The binder, a nanobody, covers a surface made almost entirely of β-strands on a DUF3168 domain-containing protein from Reyranella sp. Every structure and binding outcome here comes from computation rather than measurement.

The target sequence is: MAEFVPNQLTVRERALAALEQVIRTQPVGDYGFAWDLVVRAPLRDWAYRKQRSLGIFDGRETKRDLHMVRECSLTVALEIKLVVQSSAQPSSEMNAYFGAVQRRLAEDPTLGGLVIDLVETSNDSDVEDENQRHVAGVILYTMKYRHSIKDPRRIV

The starting nanobody, numbered sequentially rather than by an antibody scheme, is: QVQLQESGGGLVQAGGSLRLSCAASGSSISSNITGWYRQAPGKEREFVAAIGSRGNTSYADSVKGRFTISRDNAKNTVYLQMNSLKPEDTAVYYCAVLDWRGDFEFYWGQGTQVTVSS

Co-folded model of the target and the binder:
């Protein structure tokens, strides 16, 4: 009797893992900072323990079938949590980090050929605590990718 | 529980206008991202427009200059003013909210049909 053990990742999971790795490994020399924390689907109680943290969340996915190919549009949310240093305006600081993410993902919007494209749709931000200078923001992306109708692990 | 109710869809001649409404409950549009998506038969759902808590807006290139998203925070309602409508705008239009200040989930309405005749 055997328990289910995944032996290959789906295209969706490989794309999300690649997205996480691309963000985590941005060159410090080119970007001027490194993220202190990059996580997938964190629990909602993750706290401001670091200066610059990013969480990746899967959203809703829609699909259409093109013969033997399933084309998927996945909404992905990138939440940014900052402890803003200095007297700089919090929204200006968040906009700079939005720009860094946008620039990083624009370097290769195909994630090494795993997806068709990765396109930003919207963003938002809010000050969570003015005294402690906690600022949160979110960027929404649409990730479009394809897999075989017969096997979601197979890139087509 | 977050619920979204679209209204304002219908049949219109090319060049005409429609205004869609999305009334939200269980989530505050003043604190979250609310937007419009559309899906034509046999096509993937595509982004149309969104408005964030700061009043910041974004639009798909295909509708920019013709559509305007707006909101009324007191009524917890988001609007999509669609001008200069074209047959390719024909689709079911869906209101959506990312409740990122709450449970960090996407919620969708049931959709409203917009049909633009030539």
């Amino acid at each position: 009797m055997a328990e289910f053990v995944p032996n290959q990742l789906t295209v969706r999971e490989r794309a999300l893992a690649a997205l996480e790795q691309v963000i985590r490994t941005q060159p410090v020399g080119d970007y001027g900072f490194a993220w202190d924390l990059v996580v997938r689907a964190p629990l909602r109680d993750w706290a401001y323990r670091k200066q610059r943290s990013l969480g990746i969340f899967d959203g809703r996915e829609t699909k259409r079938d093109l013969h033997m190919v399933r084309e998927c549009s996945l909404t992905v949310a990138l939440e940014i949590k900052l402890v803003v240093q200095s007297s700089a305006q919090p929204s200006s600081e968040m906009n700079a980090y939005f720009g860094a993410v946008q620039r990083r993902l624009a370097e290769d919007p195909t994630l090494g050929g795993l997806v068709i494209d990765l396109v930003e749709t919207s963003n938002d931000s809010d000050v969570e605590d003015e005294n402690q200078r906690h600022v949160a923001g979110v960027i929404l992306y649409t990730m479009k990718y394809r897999h075989s109708i017969k096997d979601p692990r197979r890139i087509v | 529980q977050v619920q979204l109710q679209e209204s304002g869809g219908g049949l219109v001649q090319a060049g005409g206008s429609l205004r869609l409404s999305c009334a939200a409950s269980g989530s505050s549009i003043s604190s979250n991202i609310t937007g419009w998506y559309r899906q034509a038969p046999g096509k993937e759902r595509e982004f149309v427009a969104a408005i964030g808590s700061r009043g910041n807006t974004s639009y798909a290139d295909s509708v920019k200059g013709r559509f305007t998203i707006s909101r009324d925070n007191a009524k917890n309602t988001v609007y999509l003013q669609m001008n200069s409508l074209k047959p390719e705008d024909t689709a079911v239009y869906y209101c959506a909210v990312l409740d990122w200040r709450g449970d960090f989930e996407f919620y969708w309405g049931q959709g409203t049909q917009v049909t633009v005749s030539s």

Each round alters the parent, the best design so far, and is compared with it.

What happens when phenylalanine 104 changes to arginine in CDR3? Predicted binding is stronger, and this becomes the parent. The phenylalanine lay against the target's Phe57, Ala77 and Glu79. Arginine gives up Ala77 but keeps the rest and forms a salt bridge with Glu79, which probably explains the gain.

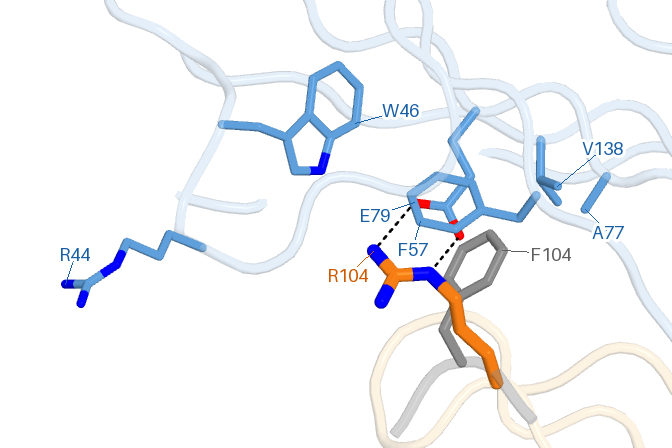
Phenylalanine 104 to arginine near target Phe57 and Glu79, with the old side chain gray, the new orange and the target blue. Throughout, dashed lines are the polar contacts of just the one model drawn; some don't hold up in repeat predictions, and the text doesn't count them.

What about asparagine 32 to lysine, asparagine 56 to tyrosine, tryptophan 100 to glycine and arginine 104 to leucine? Predicted binding is far weaker, with no reliable pose. Glycine cannot replace the tryptophan's broad contact with target Asp124, Ser125 and Ala136 through Val138, and leucine cannot pair with Glu79. Either loss could matter.

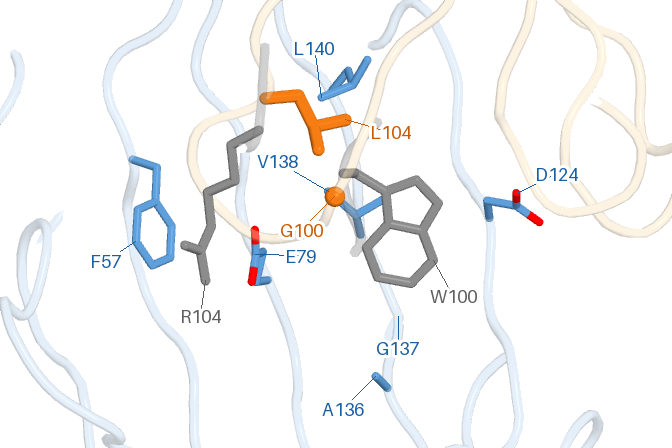
Tryptophan 100 to glycine and arginine 104 to leucine, overlaid on the parent's pose near target Glu79 and Val138.

How do asparagine 56 to leucine, arginine 101 to valine and arginine 104 to histidine fare? They rank far lower, and the binder's placement is uncertain. The parent's residues hydrogen-bond to target Asn123 and form salt bridges with Asp126 and Glu79, respectively. Two hydrocarbon side chains and a mostly neutral histidine seem poor substitutes.

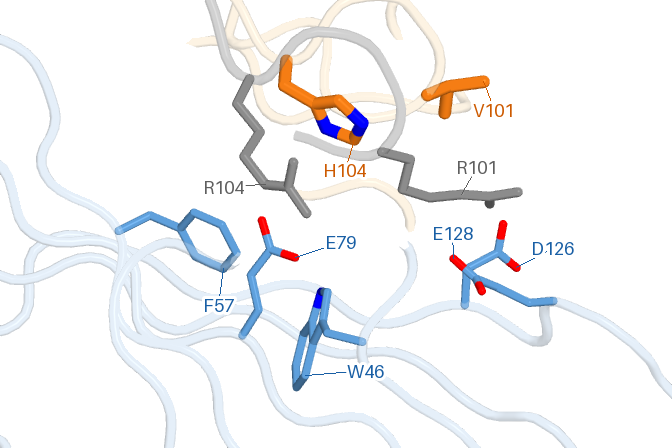
Arginine 104 to histidine and arginine 101 to valine, overlaid on the parent's pose near target Glu79 and Asp126.

What comes of glycine 52 to asparagine, arginine 54 to lysine, leucine 98 to phenylalanine and phenylalanine 106 to aspartate? This design is predicted to bind more tightly and becomes the parent. In CDR2, where glycine only grazed the target, Asn52 hydrogen-bonds to the backbone of target Asn123. Lys54 keeps the salt bridge to target Asp124 and bonds to Ser125 instead of Asn95 and Asn123. In CDR3, Phe98 reaches target Ala77 as well as Leu140, while Asp106 trades packing on target Thr75 for a salt bridge with Arg60. The binder's Asn56 loses its bonds, and no single change can claim the gain.

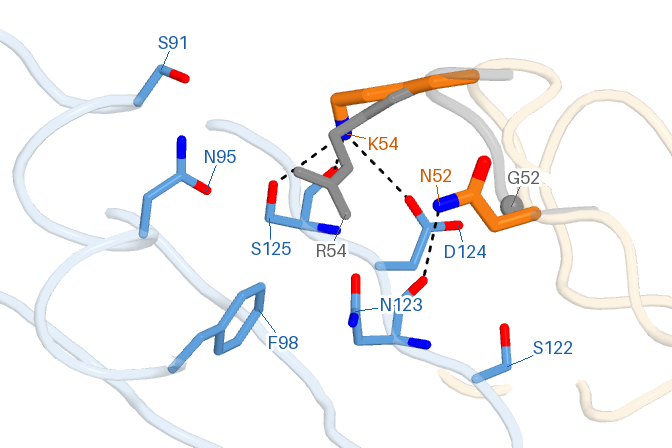
Arginine 54 to lysine and glycine 52 to asparagine beside target Asn123, Asp124 and Ser125.

What if phenylalanine 98 goes to valine and tryptophan 100 to valine? The pair is expected to hurt badly, and no trustworthy pose emerges. Valine is hydrophobic too, but probably too short to replace the rings lying over target Ala77, Leu140 and Val138.

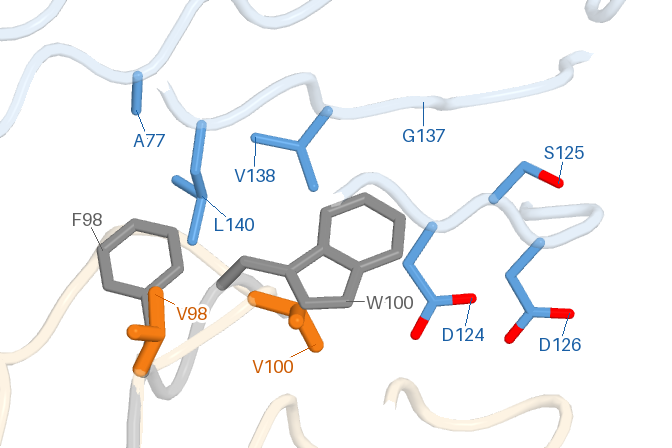
Tryptophan 100 to valine and phenylalanine 98 to valine, overlaid on the parent's pose near target Ala77, Val138 and Leu140.

And serine 53 to aspartate alone? It underperforms severely in silico, leaving the pose unresolved. This CDR2 serine hydrogen-bonds to target Asp124 through both backbone and side chain. Aspartate would set one negative charge against another, a likely cause.

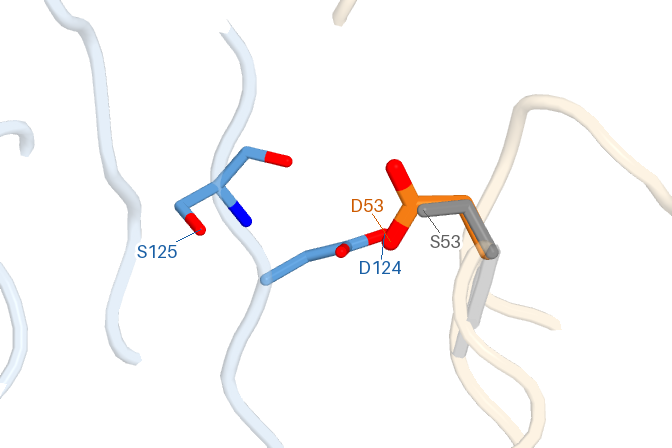
Serine 53 to aspartate, overlaid on the parent's pose beside target Asp124 and Ser125.

Where do serine 53 to threonine, phenylalanine 98 to leucine and arginine 104 to valine lead? Predicted binding is much weaker, without a dependable pose. Threonine keeps a hydroxyl but may crowd target Asp124, and valine cannot bridge to Glu79. Leu98 was accommodated in earlier parents, so it seems a less likely cause.

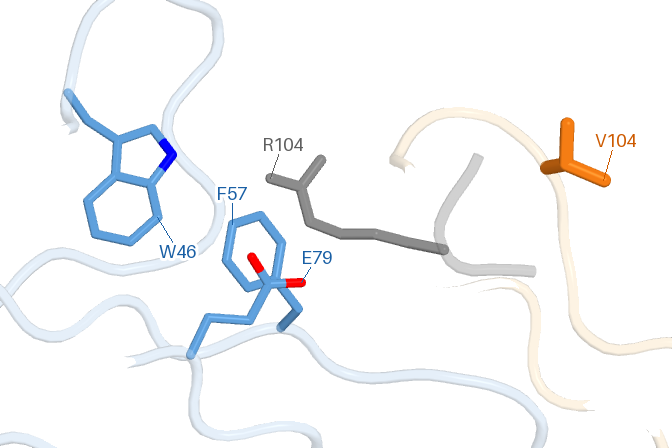
Arginine 104 to valine, overlaid on the parent's pose near target Trp46, Phe57 and Glu79.

What do threonine 34 to alanine and serine 58 to asparagine do? They outperform the parent in silico and are carried forward. Position 34 in CDR1 has no steady target contact either way, and Asn58 in CDR2 bonds to the backbone of target Thr121 just as serine did. The contacts leave the gain unexplained.

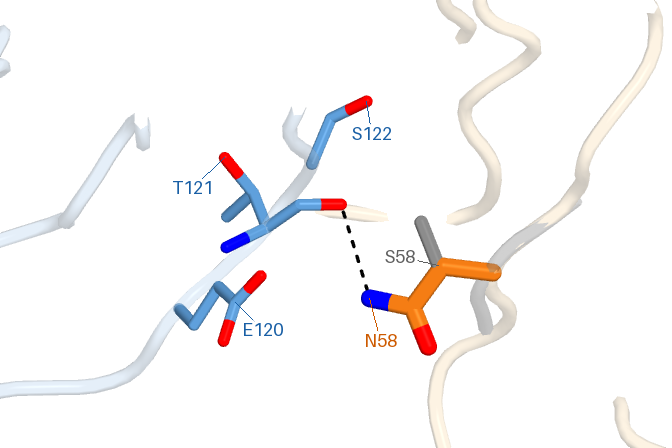
Serine 58 to asparagine beside target Glu120, Thr121 and Ser122.

How about alanine 50 to serine with arginine 104 to serine? The design is predicted to bind far more weakly, and its pose shifts. Ala50 only brushed target Thr121 and Ser122, whereas Arg104 held Phe57 and Glu79. Neither serine makes steady contact, and packing on target Arg60, Arg64 and Glu128 also disappears. The lost arginine is the likelier cause.

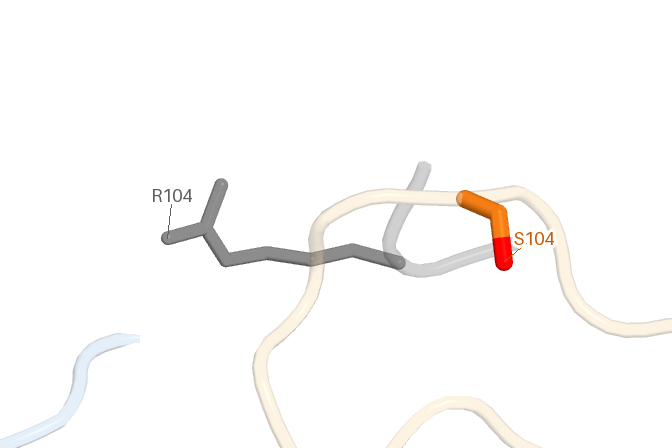
Arginine 104 to serine, with the parent overlaid on the new pose and no target residue near enough to draw.

What follows from asparagine 52 to serine by itself? It ranks much lower. Serine still touches target Asp124 but loses the bond to the Asn123 backbone. The binder's Lys54 also loses its salt bridge to target Asp124 and a bond to Ser125, suggesting that asparagine both grips the strand and positions the loop.

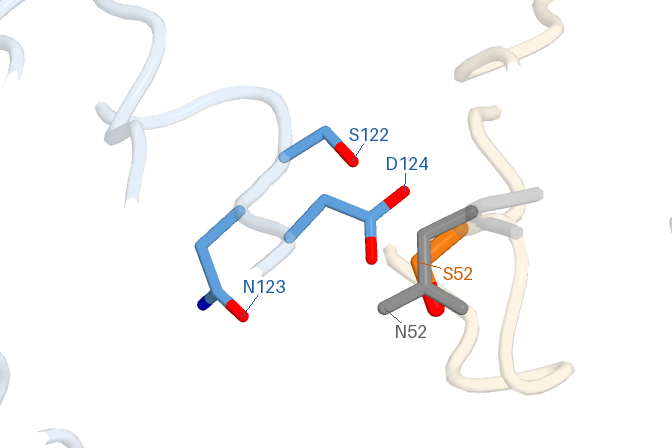
Asparagine 52 to serine beside target Ser122, Asn123 and Asp124.

What of asparagine 52 to threonine, serine 53 to glutamine and tryptophan 100 to tyrosine? Predicted binding is far weaker, and no convincing pose is found. All three original residues touch target Asp124. Threonine may fall short of the Asn123 backbone, glutamine may be too long, and tyrosine covers less surface than tryptophan.

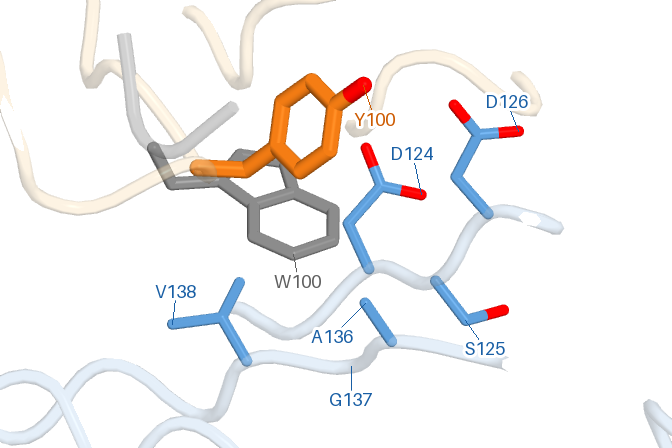
Tryptophan 100 to tyrosine, overlaid on the parent's pose near target Asp124, Asp126 and Val138.

How does the binder take asparagine 52 to leucine, lysine 54 to phenylalanine and arginine 101 to glycine? These are expected to hurt greatly, and the pose is indeterminate. The replacement side chains cannot supply the hydrogen bonds to target Asn123 and Ser125 or the salt bridges to Asp124, Asp126 and Glu128, probably leaving this acidic stretch short of partners.

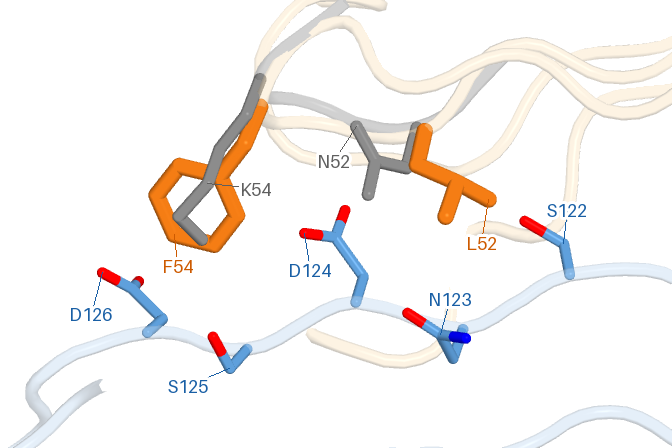
Lysine 54 to phenylalanine and asparagine 52 to leucine, overlaid on the parent's pose along target Ser122 to Asp126.

What results from serine 31 to tyrosine, isoleucine 33 to methionine, arginine 101 to lysine and aspartate 106 to isoleucine? The set underperforms by a wide margin in silico. In CDR1, Tyr31 only skims target Asp124, as serine did, while Met33 adds contact with target Asn123 and Val138. Lys101 keeps the salt bridge to target Asp126 but not Glu128. Ile106 packs on target Thr75 rather than Arg60, though its backbone bonds to Arg60. Poorer charge pairing may outweigh the extra packing.

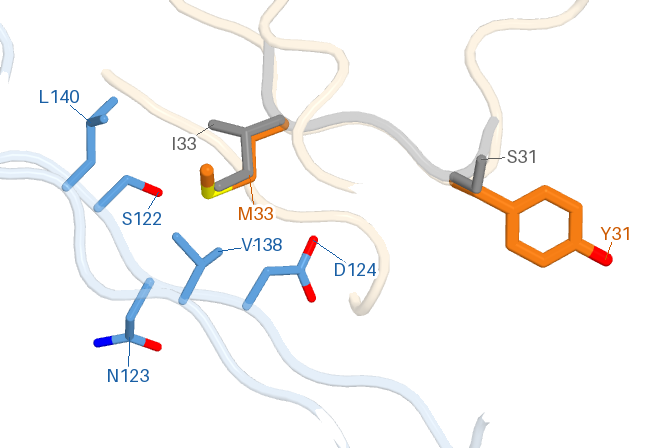
Isoleucine 33 to methionine and serine 31 to tyrosine near target Asn123, Asp124 and Val138.

And asparagine 52 to threonine with arginine 104 to lysine? The pair ranks far lower, with no credible pose. Lysine keeps the charge facing target Glu79, though it lacks arginine's flat end for packing on Phe57. Since serine at binder position 52 was costly alone, losing that asparagine may be explanation enough.

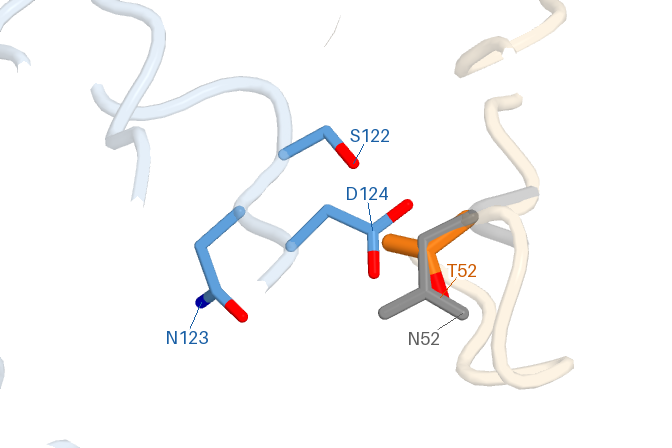
Asparagine 52 to threonine, overlaid on the parent's pose beside target Asn123 and Asp124.

What happens with isoleucine 33 to lysine, tryptophan 100 to tyrosine and arginine 104 to glutamine? Predicted binding is much weaker, and the placement is unreliable. Lysine brings charge to where isoleucine packed on target Leu140, tyrosine shrinks the ring over Val138, and glutamine removes the charge opposite Glu79. Their effects cannot be separated.

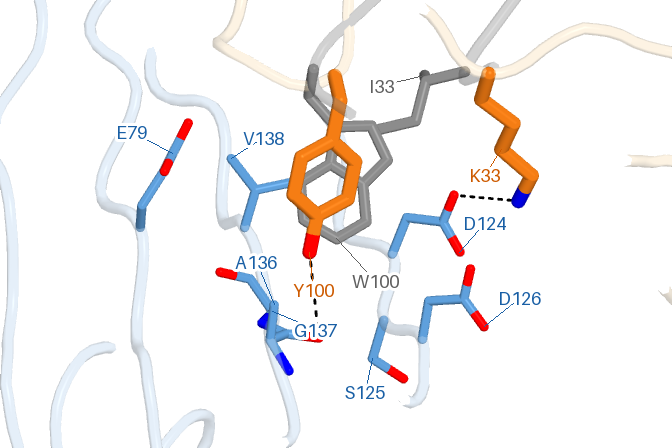
Tryptophan 100 to tyrosine and isoleucine 33 to lysine near target Asp124, Gly137 and Val138.

How do serine 28 to aspartate, asparagine 32 to phenylalanine and aspartate 103 to threonine compare? The design is predicted to bind more tightly and is kept. None of these CDR1 and CDR3 positions steadily touches the target before or after, so the contacts offer no reason. An effect on loop shape is possible.

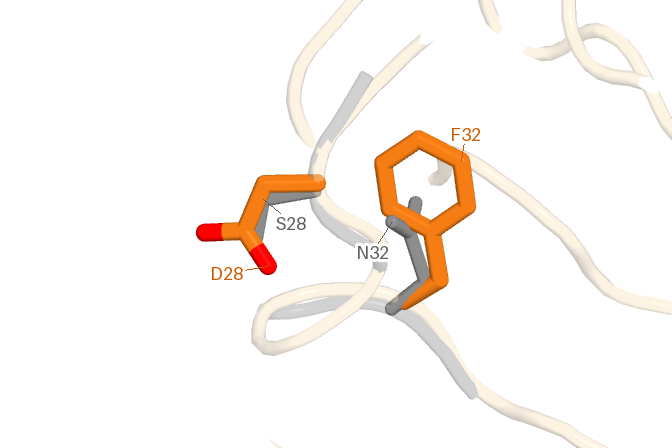
Serine 28 to aspartate and asparagine 32 to phenylalanine, with no target residue near enough to draw.

That design is the best overall, ranking far above the start in silico with a confidently modelled interface.

Its sequence is: QVQLQESGGGLVQAGGSLRLSCAASGSDISSFIAGWYRQAPGKEREFVAAINSKGNTNYADSVKGRFTISRDNAKNTVYLQMNSLKPEDTAVYYCAVFDWRGTREDYWGQGTQVTVSS

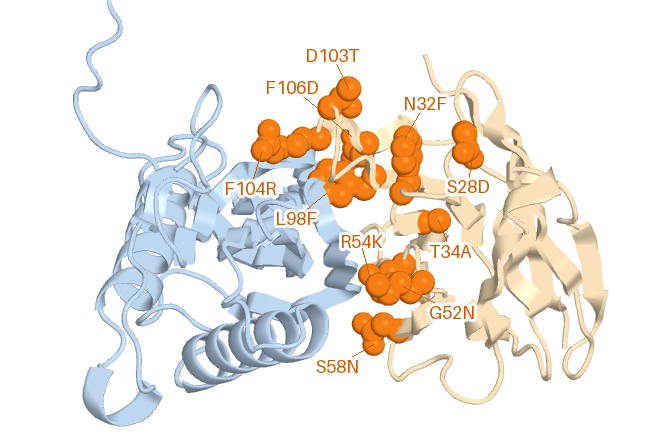
The final complex, with the target pale blue, the binder pale orange and side chains that differ from the start as orange spheres.

What, then, does this target want? Along its strand from Glu120 to Asp126, the predictions favor hydrogen bonds and positive charge: the binder's Asn52 and Asn58 on the backbone, a small neutral Ser53 at target Asp124, and Lys54 and Arg101 opposite the aspartates. They favor the binder's Ile33, Phe98 and Trp100 over the patch formed by target Ala77, Val138 and Leu140. They also favor binder Arg104 at target Phe57 and Glu79, and binder Asp106 at target Arg60.

The predictions disfavor an acid at binder position 53, shortening Asn52, shrinking the aromatic rings and removing the positive charges. Single changes support the preferences at binder positions 52, 53 and 104, while the rest are inferred from contacts and combined changes.